# Reshaping a minibinder for 4-oxalocrotonate tautomerase

Our target was 4-oxalocrotonate tautomerase from Bacillaceae.

Target sequence: MPLVKVYLKNRIGIDKQSIAINLRNIMQKVLHVPLQDGPVMFLEIEESNWFMPEGWDEEFVFVEVLMFPGRKKETKETLIVEFTAAISQSLNISKNSIITTLHEPHLDNWGIRGGKQASSVGINFDLEV

Starting binder: GYSEEEVKEFFELAKRKLTVENIVEFLKEKGIKEEADIFEHPKEFLKENGIPYDVKFEDPEGDLFSAHEILYLYMYLHREEILELINS

This is the structural model for those sequences.
């Protein structure tokens, strides 16, 4: 269930499908998520809306990951490291031009499965045991 | 893929096997005692219980969710009980 948003300045020649496949493979390896459970979305920002501070690379990439809480610090560190490396290699940009944030909303704040809170989705197993 | 009949069988198996008792037994066998570590072995737990971790279940409203997702949510919701029992 991780959701990945990749923000970058709009430019030609980006193989977004290859990047998305790489990020989903990393999520499978690191988070143990089936390949079918990790959408990756690209948010391409027009240059007229893209304002980097002085000294920042115009090819800067921001990665926002929304994931269920509970994973340990070392697992999240590995995810950040591998996402950064994959994006750096795919876009031929410095790792220093990539910021990744991990967000772990409480299960009550996830609306999934047609509008159900994630905290409620597993209840039926308890009722049948 | 899995046939409709196989998916139903896996779902009934998941209902029997995804329990606090079975999760605690598995975690004790692995020597796991810390809350942060309980989420690190979902593929092995499901495999040992005969459930493909990527099989998708359909609820009565037609929504699909994976065995991994069900296991993760179940463990998270019961984590305090699981943590207490693996350390008792």
């Amino acid at each position: 269930m991780p959701l990945v948003k990749v923000y970058l300045k709009n430019r030609i020649g980006i193989d977004k499908q290859s990047i998305a496949i790489n990020l989903r493979n990393i999520m499978q390896k690191v988070l143990h998520v089936p390949l079918q459970d990790g959408p990756v979305m690209f948010l391409e920002i027009e240059e007229s809306n893209w304002f980097m501070p002085e000294g920042w690379d115009e090819e800067f990439v921001f990665v926002e990951v929304l994931m269920f809480p509970g994973r340990k610090k070392e697992t999240k560190e590995t995810l950040i490291v591998e996402f950064t490396a994959a994006i750096s290699q795919s876009l031929n940009i410095s790792k220093n031009s990539i910021i990744t944030t991990l967000h772990e909303p409480h299960l009550d704040n996830w609306g999934i499965r047609g509008g159900k809170q994630a905290s409620s989705v597993g209840i039926n197993f308890d009722l049948e045991v | 893929g899995y046939s409709e009949e196989e998916v139903k069988e896996f779902f009934e198996l998941a209902k029997r096997k995804l329990t606090v008792e079975n999760i605690v037994e598995f975690l004790k066998e692995k020597g796991i005692k810390e809350e942060a570590d309980i989420f690190e072995h979902p593929k092995e737990f499901l495999k040992e219980n005969g459930i493909p971790y990527d099989v998708k279940f359909e609820d009565p409203e037609g929504d699909l969710f994976s065995a991994h997702e069900i296991l993760y949510l179940y463990m998270y919701l019961h984590r305090e009980e699981i943590l207490e029992l693996i350390n008792s």

All structures and outcomes here were computed rather than measured, and real binding may differ.

## Phenylalanine 65 to glutamine, glutamate 69 to leucine

These binder changes were predicted to destabilize the complex severely, so our starting design remained the parent, the best so far. In strand 2, Phe65 had rested against the target's Arg113, while Glu69 in helix 4 sat near its like-charged Asp37. Any relief from that repulsion was apparently outweighed, and the mutant had no reliable placement.

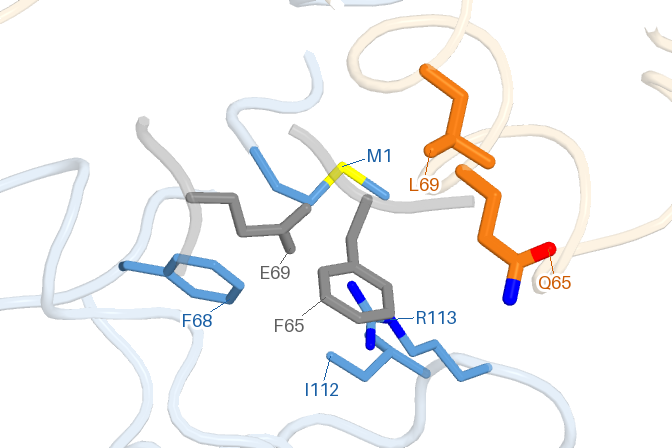
Phenylalanine 65 to glutamine and glutamate 69 to leucine near target Phe68 and Arg113, with old side chains gray, new ones orange and target residues blue. These views use one predicted model apiece and draw its polar contacts as dashes; the discussion ignores those that don't recur across predictions.

## Glutamate 40 to alanine, leucine 77 to glycine

This mutant was expected to reduce affinity sharply. Glu40, in helix 3, had hydrogen-bonded to the target's Thr75, and Leu77, in helix 4, had touched its Leu107 and Ser119. Stripping both side chains plausibly removed two footholds at once.

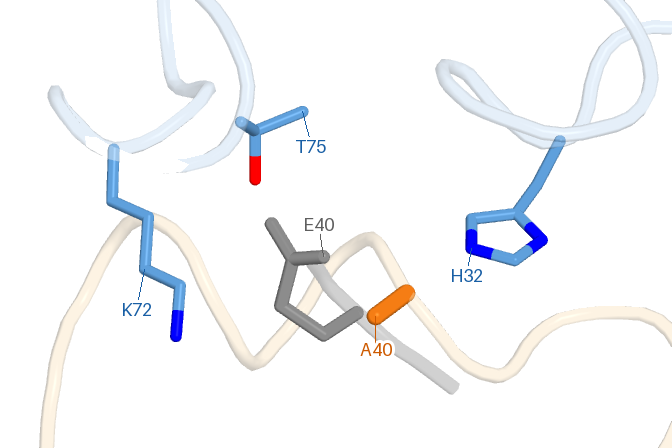
Glutamate 40 to alanine, beside target His32, Lys72 and Thr75.

## Leucine 64 to proline, leucine 77 to valine

The pair was predicted to be very harmful. Leu64, in strand 2, had no lasting target contact, though proline can distort a strand. Valine, shorter and less suited to helices, may have failed to reach the target's Leu107.

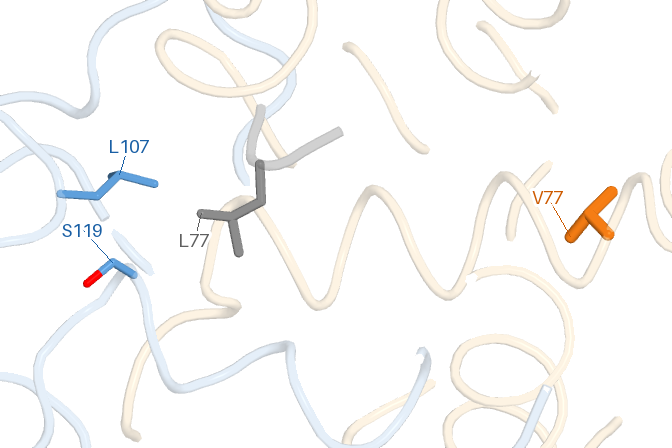
Leucine 77 to valine, overlaid on the parent's pose near target Leu107 and Ser119.

## Alanine 36 to serine, lysine 56 to tyrosine

These changes were expected to help, and the mutant became the parent. Serine in helix 3 touched the target's Lys72, as alanine had. In strand 1, Tyr56 traded lysine's salt bridge with target Asp37 for a hydrogen bond and also lay against target Gln36. The ring's broader surface may have contributed.

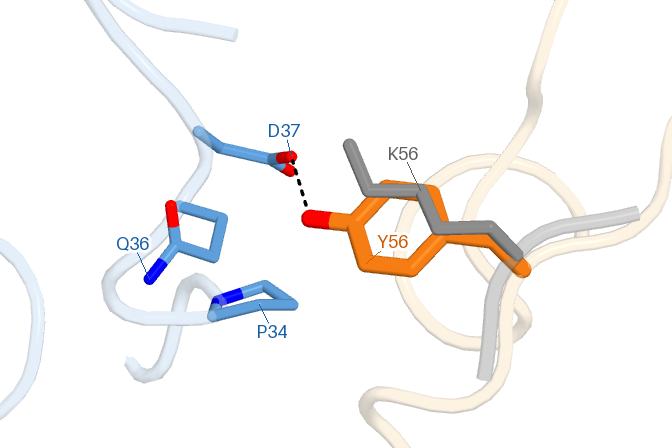
Lysine 56 to tyrosine, beside target Pro34, Gln36 and Asp37.

## Tyrosine 53 to glutamine, leucine 64 to proline

This combination was predicted to be harmless but no better, so we kept the parent. Loop residue 53 lost its hydrogen bond to the target's Gln28 but still met Pro34, while position 64 lost only a glancing contact with target Arg113. Proline's acceptance here suggests that valine 77 was the earlier problem, although the parents differed.

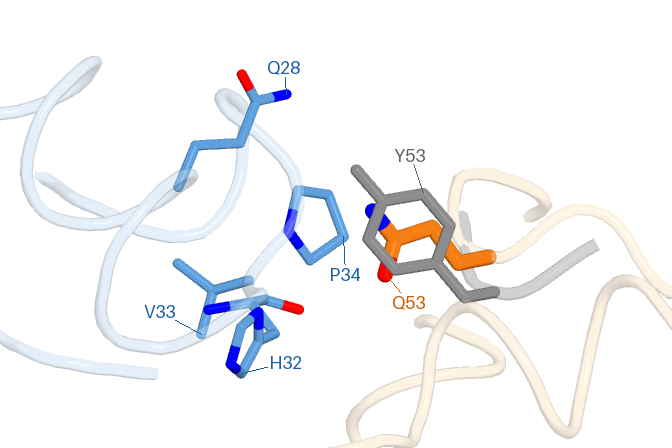
Tyrosine 53 to glutamine, beside target Gln28, His32 and Pro34.

## Tyrosine 56 to lysine, proline 60 to glutamate

This mutant was expected to hurt, and we set it aside. Lys56 regained the salt bridge to the target's Asp37 and still touched Gln36. Loop residue 60, however, lost proline's contacts with target Phe125 and Glu128, perhaps because the two glutamates repelled. Either change could have been responsible.

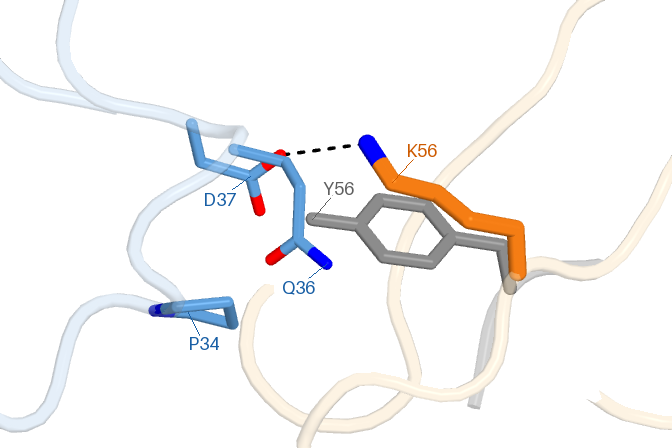
Tyrosine 56 to lysine, beside target Gln36 and Asp37.

## Phenylalanine 39 to proline, histidine 68 to phenylalanine

Together these were predicted to stabilize the complex, giving us a new parent. Pro39, in helix 3, only grazed the target's Gly70, where phenylalanine had packed. In helix 4, Phe68 gave up histidine's hydrogen bond to the backbone of target His32 but still covered His32, Val33 and Pro34. That largely nonpolar patch may prefer a nonpolar ring.

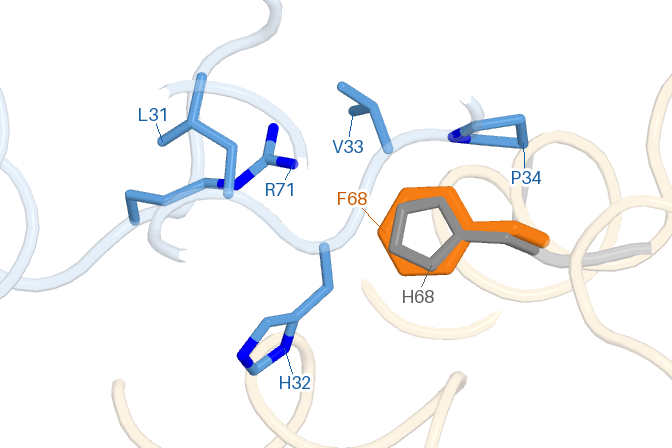
Histidine 68 to phenylalanine, beside target His32, Val33 and Pro34.

## Aspartate 59 to leucine, proline 60 to methionine

The pair was expected to hurt badly. Asp59, in strand 1, had formed a salt bridge with the target's Lys116, and Pro60 had leaned on its Asp126 and Glu128. Leucine cannot pair with a charge, and methionine probably loosened the loop.

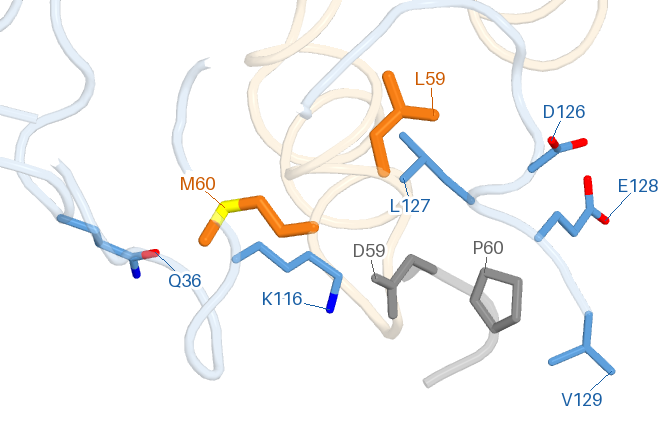
Aspartate 59 to leucine and proline 60 to methionine, overlaid on the parent's pose near target Lys116, Asp126 and Glu128.

## Aspartate 54 to asparagine, glutamate 58 to arginine, leucine 73 to serine, tyrosine 74 to serine

These four were predicted to reduce affinity greatly. Loop residue 54 still touched the target's Pro34, and strand residue 58 lost only a faint contact with its Leu127. Now look at helix 4. Ser73 exchanged packing on target Phe68, Leu107 and Val121 for a hydrogen bond to the Ala118 backbone, and Ser74 no longer reached target Ile123. Lost hydrophobic contact seemed the likeliest cause.

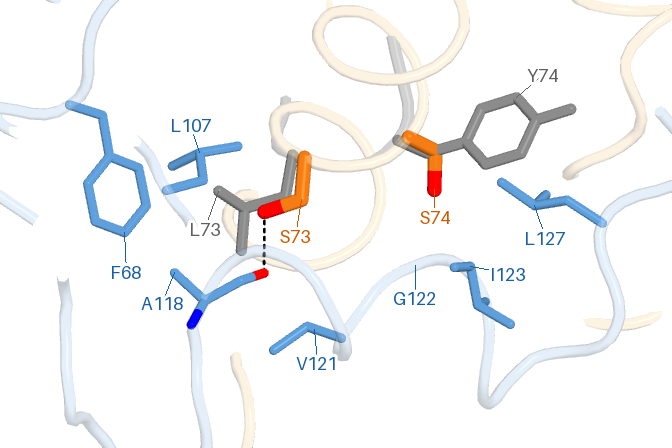
Leucine 73 to serine and tyrosine 74 to serine, near target Phe68, Leu107, Ala118 and Ile123.

## Tyrosine 56 to phenylalanine, tyrosine 72 to glutamate

This mutant was predicted to be strongly destabilizing. Phenylalanine lacked the hydroxyl that had bonded to the target's Asp37. Tyr72, in helix 4, had packed against target Phe68 and Arg71 and hydrogen-bonded to the backbone of Pro69 and Arg71, a double role that glutamate probably could not fill.

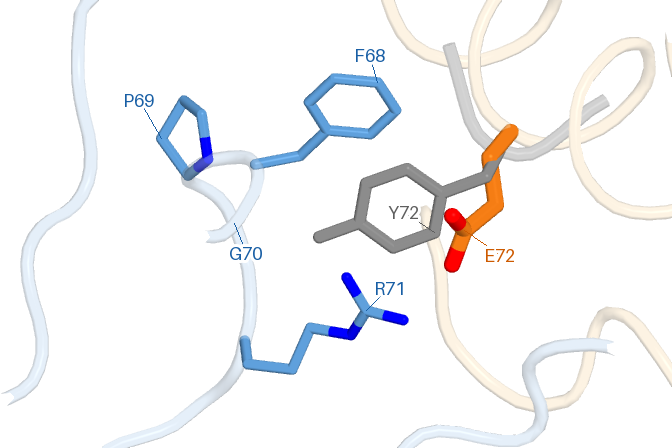
Tyrosine 72 to glutamate, overlaid on the parent's pose near target Phe68, Pro69 and Arg71.

## Leucine 18 to glutamine, aspartate 37 to asparagine, tyrosine 56 to leucine, proline 60 to alanine

We expected this set to hurt considerably, since the model strongly disfavored it. Loop residue Leu18 had touched the target's Phe125, and the binder's Asp37, in helix 3, had paired with target Lys72. With that charge, the Tyr56 hydroxyl and the Pro60 ring all gone, no single change could be blamed.

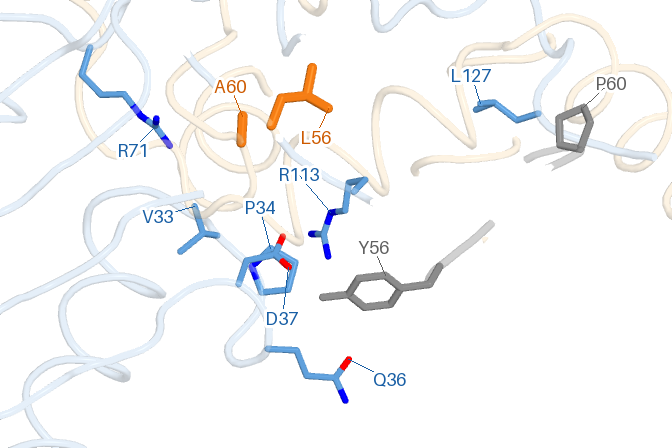
Tyrosine 56 to leucine and proline 60 to alanine, overlaid on the parent's pose near target Gln36, Asp37 and Leu127.

## Tyrosine 53 to valine, aspartate 63 to tyrosine, phenylalanine 68 to leucine, tyrosine 76 to histidine

The combination was predicted to be highly harmful. Asp63, in strand 2, had formed a salt bridge with the target's Lys116. The binder's Tyr53 and Phe68 had covered target His32 and Pro34, and Tyr76, in helix 4, had covered target Pro69, Gly70 and Leu107. Smaller replacements may have left gaps.

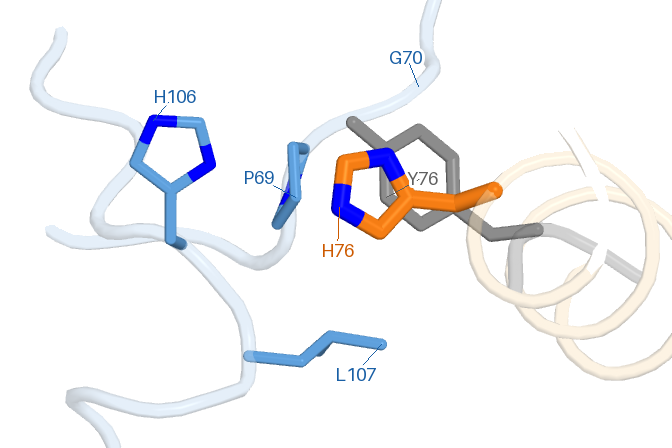
Tyrosine 76 to histidine, beside target Pro69, Gly70 and Leu107.

## Aspartate 54 to asparagine, glutamate 58 to proline, proline 60 to phenylalanine, isoleucine 70 to phenylalanine

Affinity was expected to fall steeply with these changes. Asp54 and Glu58 had made only modest target contacts, but relocating a proline could have reshaped strand 1 and the following loop. In helix 4, phenylalanine may have crowded the spot where Ile70 met the target's Ile123.

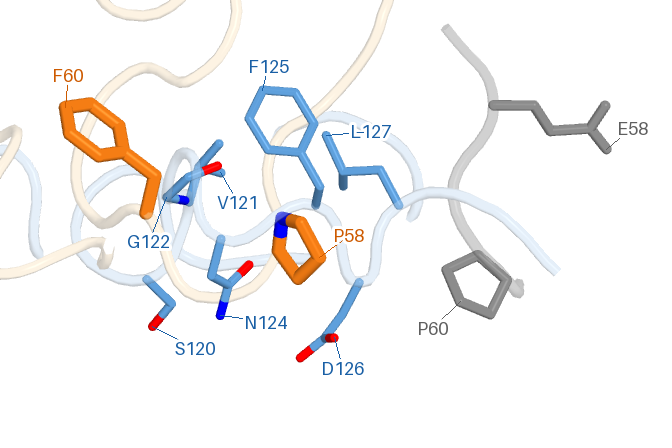
Glutamate 58 to proline and proline 60 to phenylalanine, overlaid on the parent's pose near target Phe125, Asp126 and Leu127.

## Phenylalanine 11 to arginine, leucine 18 to arginine

This pair was predicted to destabilize the complex heavily. Phe11, in helix 1, had touched the target's Glu128, and Leu18 its Phe125. Two long, charged side chains may have suited this partly hydrophobic tail poorly.

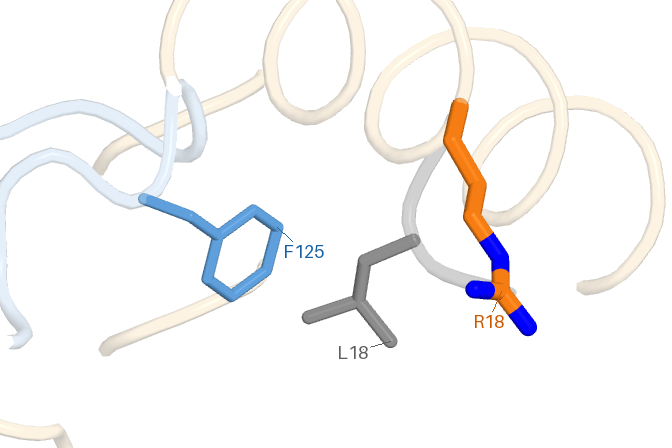
Leucine 18 to arginine, overlaid on the parent's pose near target Phe125.

## Phenylalanine 11 to asparagine, leucine 18 to glycine, serine 36 to alanine, glutamate 40 to lysine

This mutant was expected to hurt severely. Ser36 had merely brushed the target, but Glu40 had hydrogen-bonded to its Thr75 and the Lys72 backbone. Lysine put a positive charge beside target Lys72, while the smaller residues at 11 and 18 probably surrendered packing on the tail.

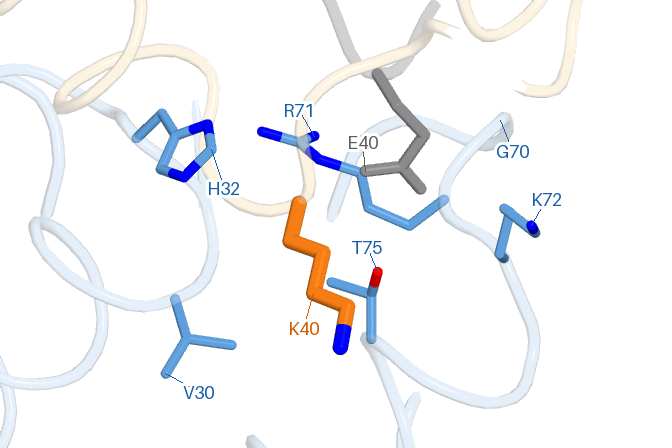
Glutamate 40 to lysine, overlaid on the parent's pose near target Arg71, Lys72 and Thr75.

## Glutamate 69 to arginine, tyrosine 72 to phenylalanine

These changes were predicted to be very harmful. Despite lying near the target's Asp37, Glu69 had formed a salt bridge with its Arg113, which arginine would instead repel. Phe72 kept the ring but lacked the hydroxyl for bonding to target Pro69 and Arg71.

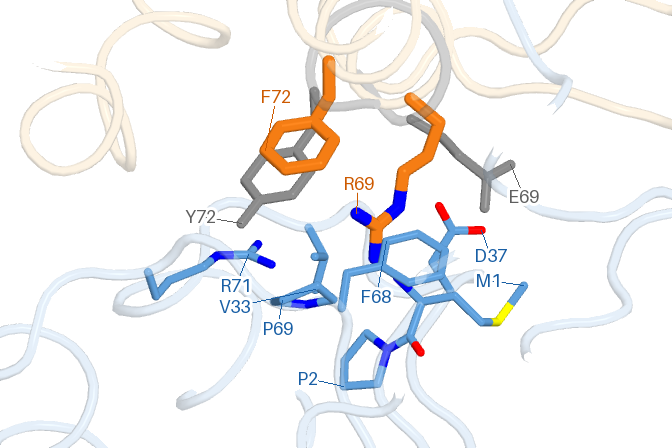
Glutamate 69 to arginine and tyrosine 72 to phenylalanine, overlaid on the parent's pose near target Asp37, Pro69 and Arg71.

## Phenylalanine 11 to lysine, leucine 18 to phenylalanine, histidine 41 to serine, lysine 43 to histidine

This set was expected to enhance affinity, and we kept it. Lys11 only skimmed the target's Leu127, but Phe18 packed against it, and the binder's Phe57 picked up target Phe125. In helix 3, position 41 still had no stable target contact, and His43 touched target His32 as lysine had. Repacking around the tail may explain the gain. Since position 11 accepted a charge, the earlier losses may have owed more to position 18.

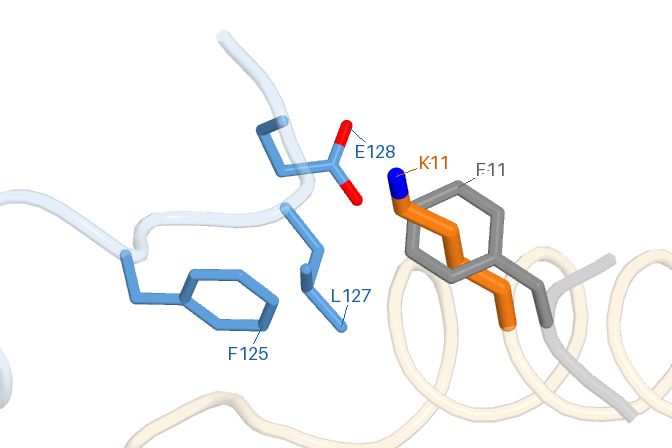
Phenylalanine 11 to lysine, near target Phe125, Leu127 and Glu128.

## What the predictions favored

That mutant was the best overall, with a confidently modelled interface and a large predicted gain over the start. It carried Lys11, Phe18, Ser36, Pro39, Ser41, His43, Tyr56 and Phe68.

Final binder: GYSEEEVKEFKELAKRKFTVENIVEFLKEKGIKEESDIPESPHEFLKENGIPYDVYFEDPEGDLFSAFEILYLYMYLHREEILELINS

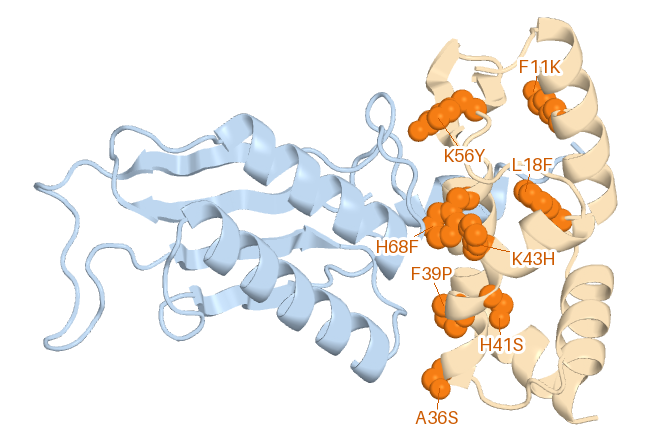
The final complex, with the target pale blue, the binder pale orange and side chains that differ from the start as orange spheres.

Because changes always came in groups, the individual preferences were inferences. The predictions favored large side chains along the binder's helix 4: phenylalanine at 68 over target His32 to Pro34, tyrosine at 72 bonding to the target backbone, and Leu73, Tyr76 and Leu77 around target Leu107. They also favored tyrosine at 56 against target Gln36 and Asp37, proline at 60, and a hydrophobic residue at 18 by the target's tail.

Around this core, they favored acidic binder residues: 37 and 40 near target Lys72, 59 and 63 facing Lys116, and 69 facing Arg113. Positions 11, 53 and 64 looked more forgiving. The changes to avoid were shrinking the hydrophobic side chains of helix 4, removing the hydroxyls at 56 and 72, and neutralizing or reversing the charges that faced the target's lysines and arginines.